The target was a winged helix-turn-helix transcriptional regulator from Alphaproteobacteria. Its binding site was a largely hydrophobic surface formed by several helices, bordered by loops, exposed backbone and a few charged side chains.

Target sequence: MNINPAELAPKTAEAESFLKALANRHRLMVLCELHKDELSVTKLQETVGLSQSSLSQHLARLREDKLVKTRRESQTIYYSLANENVSRVIGLLYEMFCAQDCGAPARKKPARAARENSGRRSL

The starting design was a 68-residue minibinder: SSRFRRYVRRNLGSGVVEWFAINLFQAFHEMARRRLRSGEMSEREFRRYERRVFEEALWLLNALRASS

Predicted starting complex, target first:
Amino acid sequence: MNINPAELAPKTAEAESFLKALANRHRLMVLCELHKDELSVTKLQETVGLSQSSLSQHLARLREDKLVKTRRESQTIYYSLANENVSRVIGLLYEMFCAQDCGAPARKKPARAARENSGRRSL
Amino acid sequence: SSRFRRYVRRNLGSGVVEWFAINLFQAFHEMARRRLRSGEMSEREFRRYERRVFEEALWLLNALRASS
């Protein structure tokens, strides 16, 4: 097969890095959990079911690729999606694959004032 | 999950968008399998969801291939 390298080359380093960061089921699971809410490392470990060393490696990769950010509160470090653009991409994937039926816990949706139960516990 | 990976590798290829779609399927499949094991999802619901995720992952992969 005669492959045109320009057709196979990534358009930008950022686009290639983004796709490669998402091409791992555990990192996708982490990002999907962070789409729902900001989480501590301990909560992520419990929710995703990874060893501490494996989760640490994935979080490091996600930080390096600018897909997540951190916030310190006292002695705890919290992770969240890096920005609104990342949040929209992960949200799109989540809506495509989990909307209504995947049994996700309460969902965090931007600009959803005063809808559903006032407790905001809907899945 | 092995059905989707086998299908993609046999019919579509092994580039970055294919790997992305395979891992996307595997992630949502694993999340659903956990709900099946915990009793949050019945076997009937799981099978229905599994078919849907397969189709959605394939649709997304084909859309990404067409746009590249």

The binder faced the site with its second and third helices. Each round compared a variant with the parent, meaning the best design up to that point. All structures and outcomes here came from computation, and none was measured.

Round 1 set p.Arg34Glu against the parent, and the predicted binding advantage went to the parent by a wide margin. Binder Arg34, on helix 2, had hydrogen-bonded to the backbone of target Thr47 and Val48 and rested against Val48. The variant could not be placed reliably on the target. Glutamate is shorter and cannot donate hydrogen bonds to backbone carbonyls, which probably explained the loss.

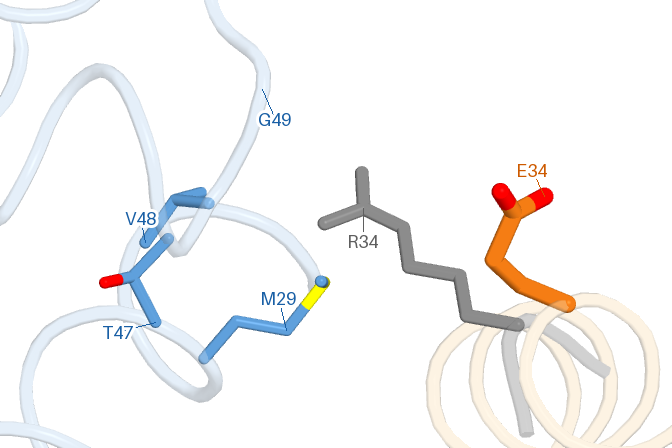
The p.Arg34Glu replacement is overlaid on the parent's pose near target Thr47 and Val48, with the old side chain gray, the new one orange and target residues blue. The close-ups each come from a single predicted structure, whose polar contacts are dashed; only those that persist from model to model count as bonds in the text.

In round 2, p.Tyr49Phe was predicted to underperform the parent severely. Binder Tyr49, on helix 3, had made a hydrogen bond to the backbone of target Phe97 and touched Cys102, whereas the variant had no dependable binding mode. Phenylalanine keeps the ring and lacks only the hydroxyl, so that hydrogen bond appeared to be an important anchor.

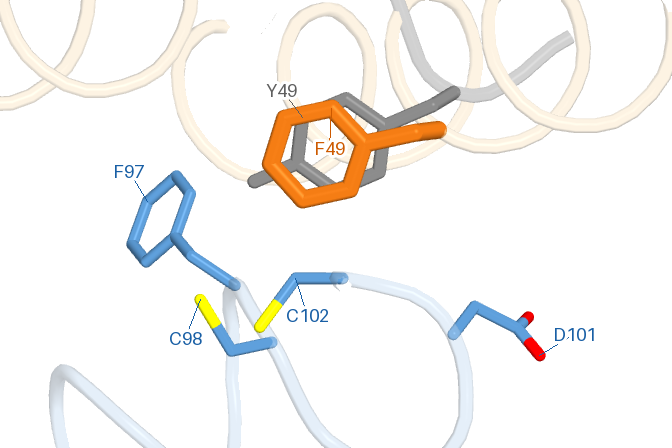
The p.Tyr49Phe replacement is overlaid on the parent's pose beside target Phe97 and Cys102.

Round 3 tried p.Ser67Ala, which, put simply, was predicted to make the binder stick much more tightly. Binder Ser67, near the end of helix 3, had lacked a steady partner. Alanine lay against target Ala6, and its backbone hydrogen-bonded to target Lys11, while binder Val16 gained contact with target Pro10. Alanine favors helices and is less polar than serine, so it may have steadied this end against the target. The variant became the parent.

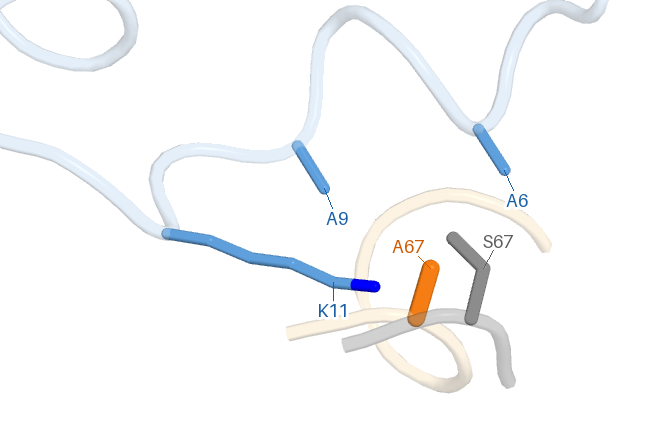
The p.Ser67Ala replacement is shown with target Ala6, Ala9 and Lys11.

Round 4 compared p.Ala27Leu with this new parent, and predicted binding strongly favored the parent. Binder Ala27, in the middle of helix 2, had nestled against target Arg25 and Leu28. With leucine, no convincing complex emerged. A space suited to a methyl group probably could not take the larger side chain without pushing the helix away.

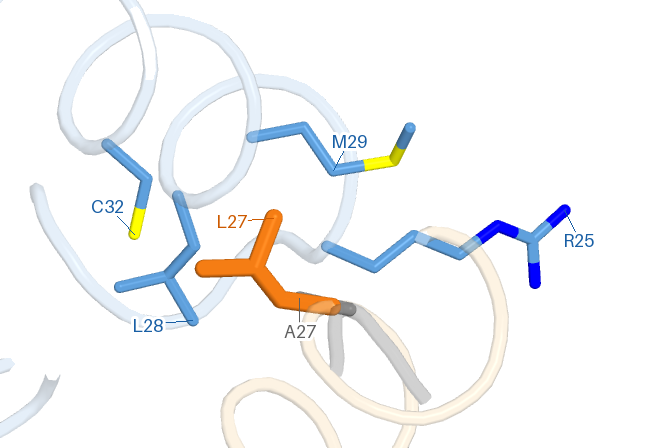
The p.Ala27Leu replacement is overlaid on the parent's pose among target Arg25, Leu28, Met29 and Cys32.

In round 5, p.Arg34Glu, now in the presence of binder Ala67, fell far short of the parent in predicted binding. The arginine had still bonded to the backbone of target Thr47 and Val48, and glutamate again left the binder's placement uncertain. The gain at the end of helix 3 evidently could not compensate.

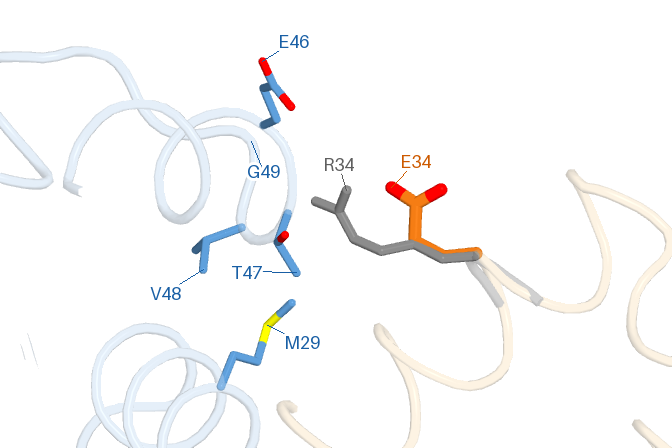
The p.Arg34Glu replacement is overlaid on the parent's pose near target Glu46, Thr47 and Val48.

Round 6 introduced p.Phe28Tyr, which was expected to make the binder hold on far less tightly. Binder Phe28, on helix 2, had sat among target Cys32, Tyr94, Phe97 and Cys98, but the variant found no well-defined position. The added hydroxyl may have crowded this mostly nonpolar pocket or been buried without a hydrogen-bonding partner.

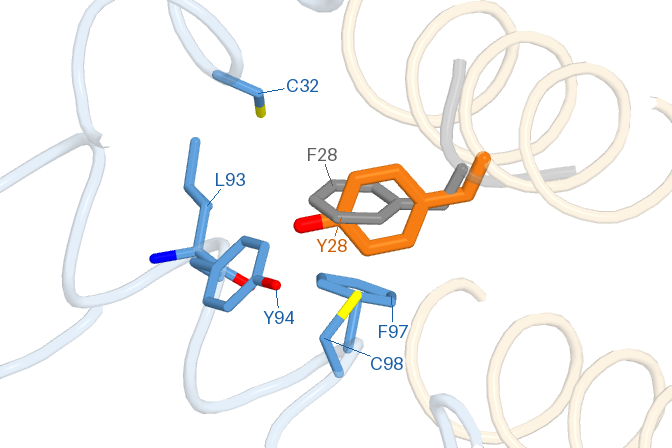
The p.Phe28Tyr replacement is overlaid on the parent's pose among target Cys32, Tyr94, Phe97 and Cys98.

Round 7 weighed p.Phe28Leu against the parent, with a large predicted advantage to the parent. No trustworthy arrangement replaced the ring's contacts with target Cys32, Tyr94, Phe97 and Cys98. Leucine is hydrophobic too, but it is smaller and not flat. Together with the tyrosine result, this suggested that the pocket needed both the shape and the nonpolar character of phenylalanine.

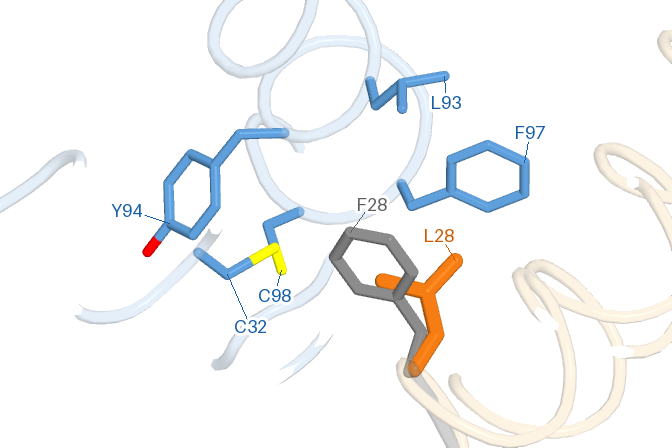
The p.Phe28Leu replacement is overlaid on the parent's pose among target Cys32, Leu93, Tyr94 and Phe97.

In round 8, p.Val16Met greatly underperformed the parent in the predictions. Binder Val16, early in helix 2, had touched target Pro10, Leu19 and Lys20. The methionine complex was too uncertain for its contacts to be interpreted. A compact, branched side chain may have fitted this patch better than a long, flexible one.

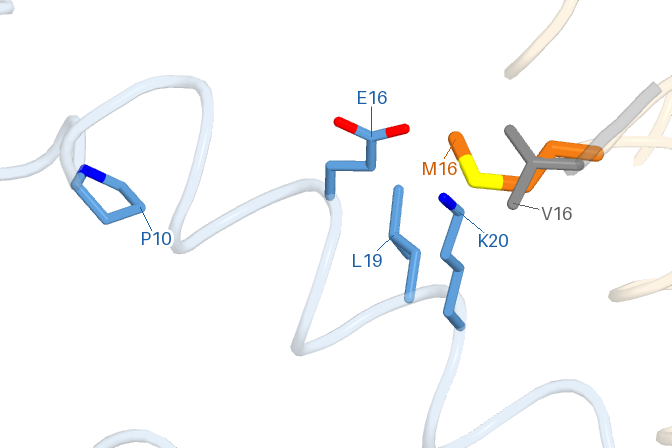
The p.Val16Met replacement is shown with target Pro10, Glu16, Leu19 and Lys20.

Round 9 brought p.Tyr49Arg, which made the binder's modelled grip much weaker. In this parent, binder Tyr49 had bonded to the backbone of target Phe97 and lain against Phe97, Asp101 and Cys102. Arginine gave no reliable complex, although it can donate hydrogen bonds and might have paired with the aspartate. Since phenylalanine had also fared poorly, the position seemed to need a donor held in place by a rigid ring.

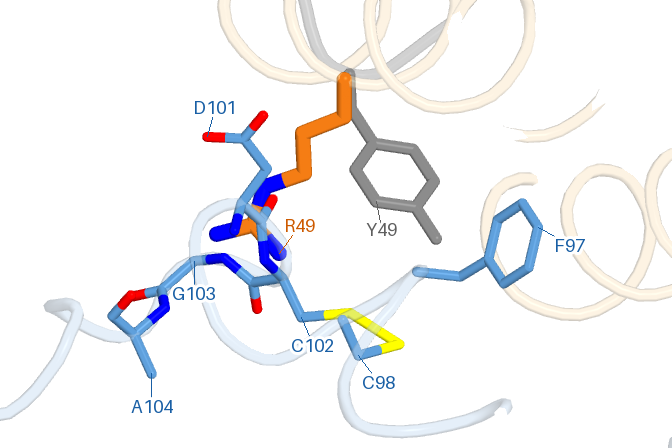
The p.Tyr49Arg replacement is overlaid on the parent's pose near target Phe97, Asp101 and Cys102.

Round 10 set p.Leu24Val against the parent, and the predicted binding advantage went to the variant. At this helix 2 position, valine kept leucine's contacts with target Leu28, Leu93 and Phe97. Elsewhere, binder Val16 reached target Glu16, binder Phe20 reached target Leu8, and binder Phe28 reached target Leu93. The shorter side chain may have let its neighbors settle closer while still covering the hydrophobic patch. The replacement was carried forward alongside p.Ser67Ala.

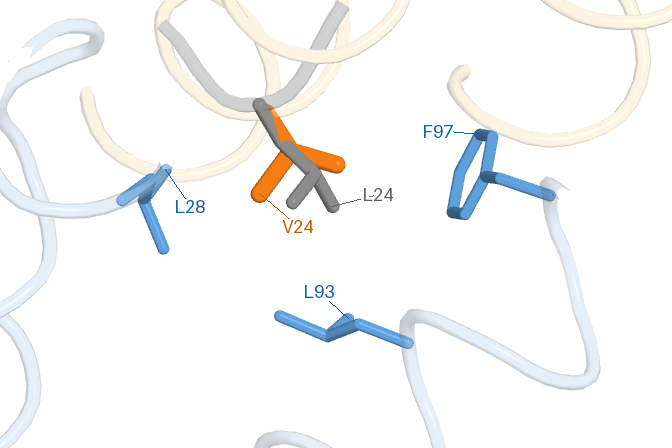
The p.Leu24Val replacement is shown with target Leu28, Leu93 and Phe97.

In round 11, p.Leu64Tyr stood far below the parent in predicted binding. Binder Leu64, on helix 3, had touched target Leu8 and Ala9. Tyrosine kept both contacts and also met target Pro5, hydrogen-bonding to its backbone. However, binder Val16 and Val17 lost target Pro10, and binder Phe20 lost target Leu8. The bulky ring may have shifted the target's N-terminal segment away from helix 2, costing more than it gained locally.

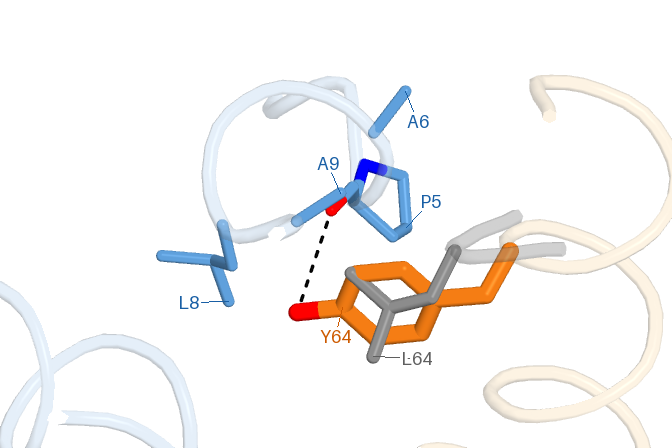
The p.Leu64Tyr replacement is shown with target Pro5, Ala6, Leu8 and Ala9.

Round 12 tried p.Ala27Asp, which, in short, was predicted to make the binder stick much less tightly. The alanine's fit against target Arg25 and Leu28 gave way to an unresolved binding mode. Although that arginine offered an opposite charge, the cost of burying a larger, charged group in a tight space probably outweighed any attraction.

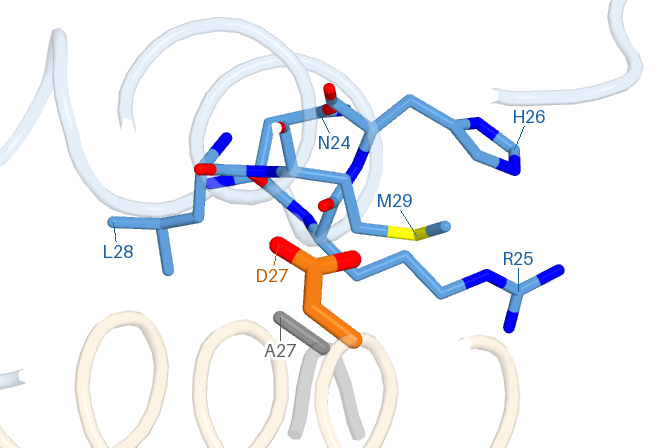
The p.Ala27Asp replacement is overlaid on the parent's pose near target Arg25, Leu28 and Met29.

Round 13 compared p.Asn23Gln with the parent, and computed binding heavily favored the parent. Binder Asn23, on helix 2, had hydrogen-bonded to the backbone of target Ala23 and Arg25 and touched target Ala23 and Asn24. The variant could not be positioned with confidence. Glutamine carries the same amide one carbon farther out, which likely put it out of register with those backbone groups.

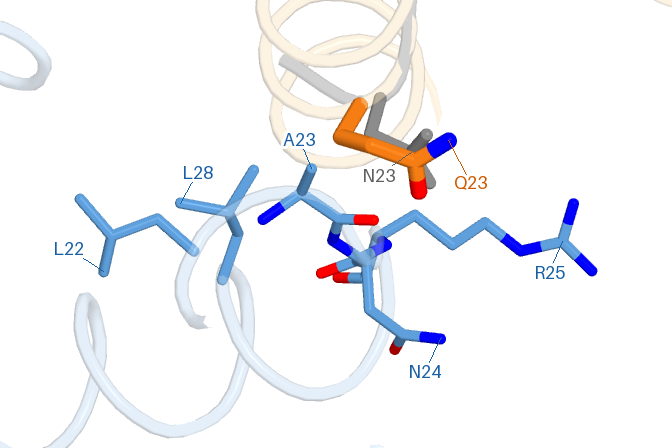
The p.Asn23Gln replacement is overlaid on the parent's pose beside target Ala23, Asn24 and Arg25.

In round 14, p.Ala57Leu was predicted to trail the parent by a long way. Binder Ala57, on helix 3, had lain against target Phe97, and leucine produced no credible fit. That target ring was already surrounded by other binder side chains, including Val24 and Phe28, so there was probably little room for more bulk.

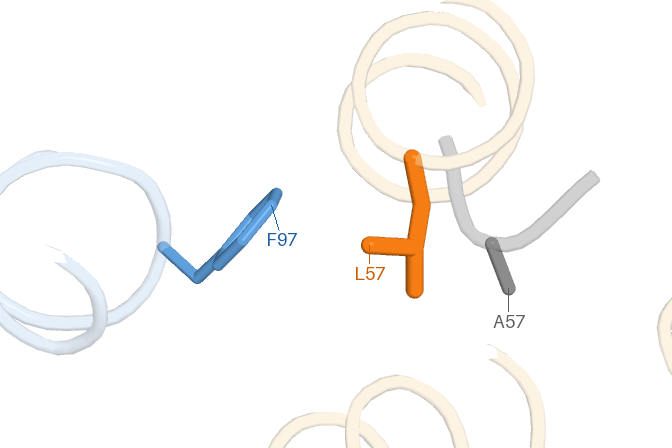
The p.Ala57Leu replacement is shown with target Phe97.

Round 15 introduced p.Arg35Leu, which was expected to loosen binding greatly. Binder Arg35, late in helix 2, had touched target Cys102 and bonded to its backbone, while sitting close to the like charge of target Lys36. The leucine variant had no settled placement. Losing the hydrogen bond apparently mattered more than any relief from charge repulsion.

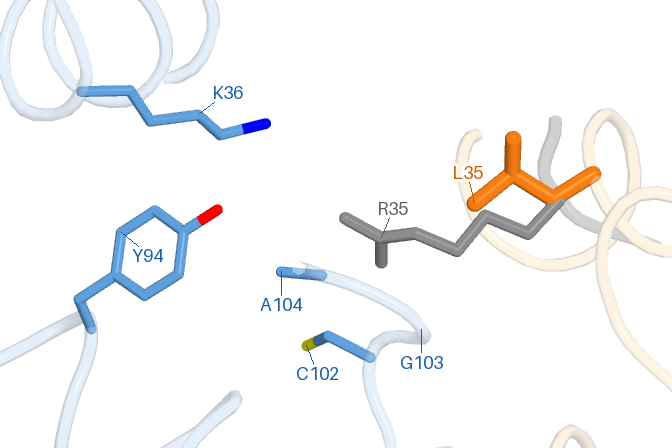
The p.Arg35Leu replacement is overlaid on the parent's pose near target Lys36, Cys102 and Gly103.

Round 16 weighed p.Asn23Trp against the parent, which held a large advantage in predicted binding. Where asparagine had bonded to the backbone of target Ala23 and Arg25, tryptophan yielded no dependable interface. Its large ring system was unlikely to reproduce those bonds and, like glutamine, pointed to a need for a short, precisely placed amide.

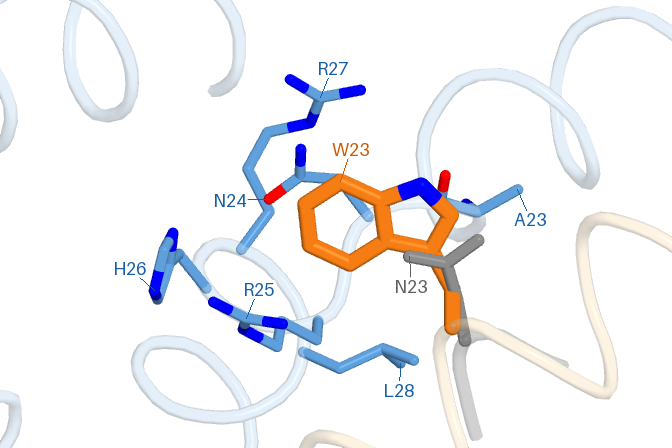
The p.Asn23Trp replacement is overlaid on the parent's pose near target Ala23, Asn24, Arg25 and Leu28.

In round 17, p.Gln26Glu outperformed the parent in predicted binding. Binder Gln26, on helix 2, had leaned on target Arg25, and glutamate kept that contact while adding a salt bridge. Binder Arg34 also regained its packing against target Val48, and binder Arg35 no longer sat close to target Lys36. The likely benefit was a complementary charge supplied with almost no change in shape. This variant became the parent.

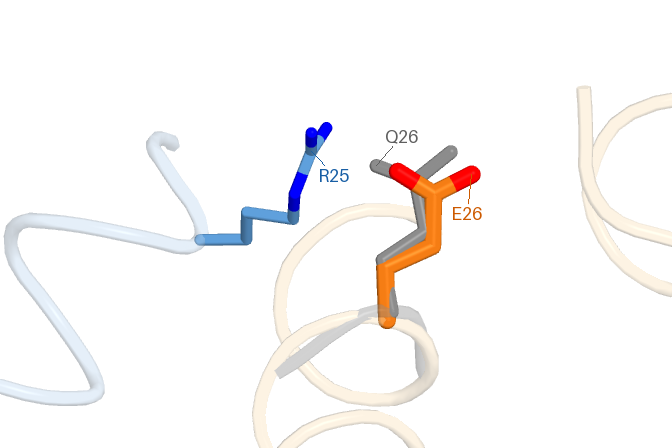
The p.Gln26Glu replacement is shown with target Arg25.

Round 18 tried p.Ala27Ile, which was predicted to make the binder cling far less tightly. Alanine had still fitted against target Arg25 and Leu28, while isoleucine left the complex poorly defined. Leucine, aspartate and isoleucine differ in shape and polarity but are all larger than alanine, making size the simplest explanation for all three results.

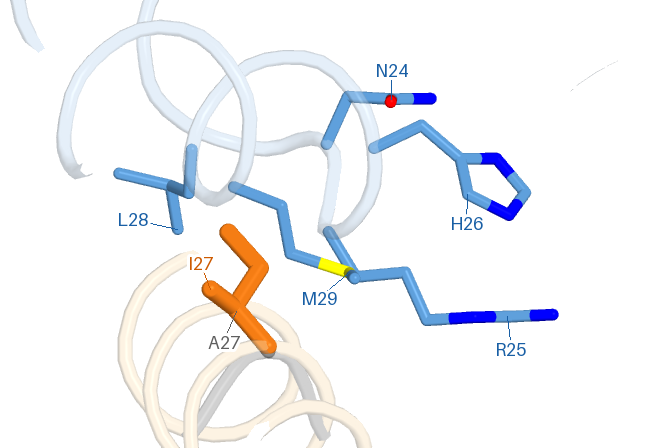
The p.Ala27Ile replacement is overlaid on the parent's pose near target Asn24, Arg25, Leu28 and Met29.

The best design overall carried p.Leu24Val/p.Gln26Glu/p.Ser67Ala. It ranked far above the start in predicted binding, and its interface was modelled with confidence.

Final sequence: SSRFRRYVRRNLGSGVVEWFAINVFEAFHEMARRRLRSGEMSEREFRRYERRVFEEALWLLNALRAAS

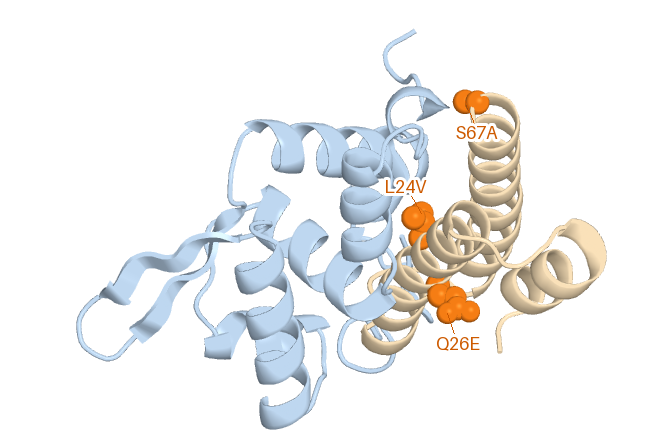
The whole final complex is shown with the target pale blue, the binder pale orange and the side chains of p.Leu24Val/p.Gln26Glu/p.Ser67Ala as orange spheres.

Against this target, the predictions favored a closely fitted hydrophobic center over target Leu28, Cys32, Leu93 and Phe97. On the binder, that meant phenylalanine at 28, valine rather than leucine at 24, and alanine at 27 and 57. Binder Trp19, Phe20, Met31, Val53, Trp59 and Leu60 extended the nonpolar face but were never varied. Toward the target's N-terminal segment, the preferred binder residues were modest in size and nonpolar: valine at 16, leucine at 64 and alanine at 67.

Around that center, the predictions favored side chains that hydrogen-bonded to the target's backbone, namely binder Asn23, Arg34, Arg35 and Tyr49, along with a glutamate at binder position 26 to pair with target Arg25. They disfavored extra bulk at the snug positions, a hydroxyl or a smaller side chain in the pocket holding binder Phe28, and an acid at binder position 27 or 34. They also disfavored removing or displacing a backbone-binding group, even by a replacement as mild as tyrosine to phenylalanine or asparagine to glutamine.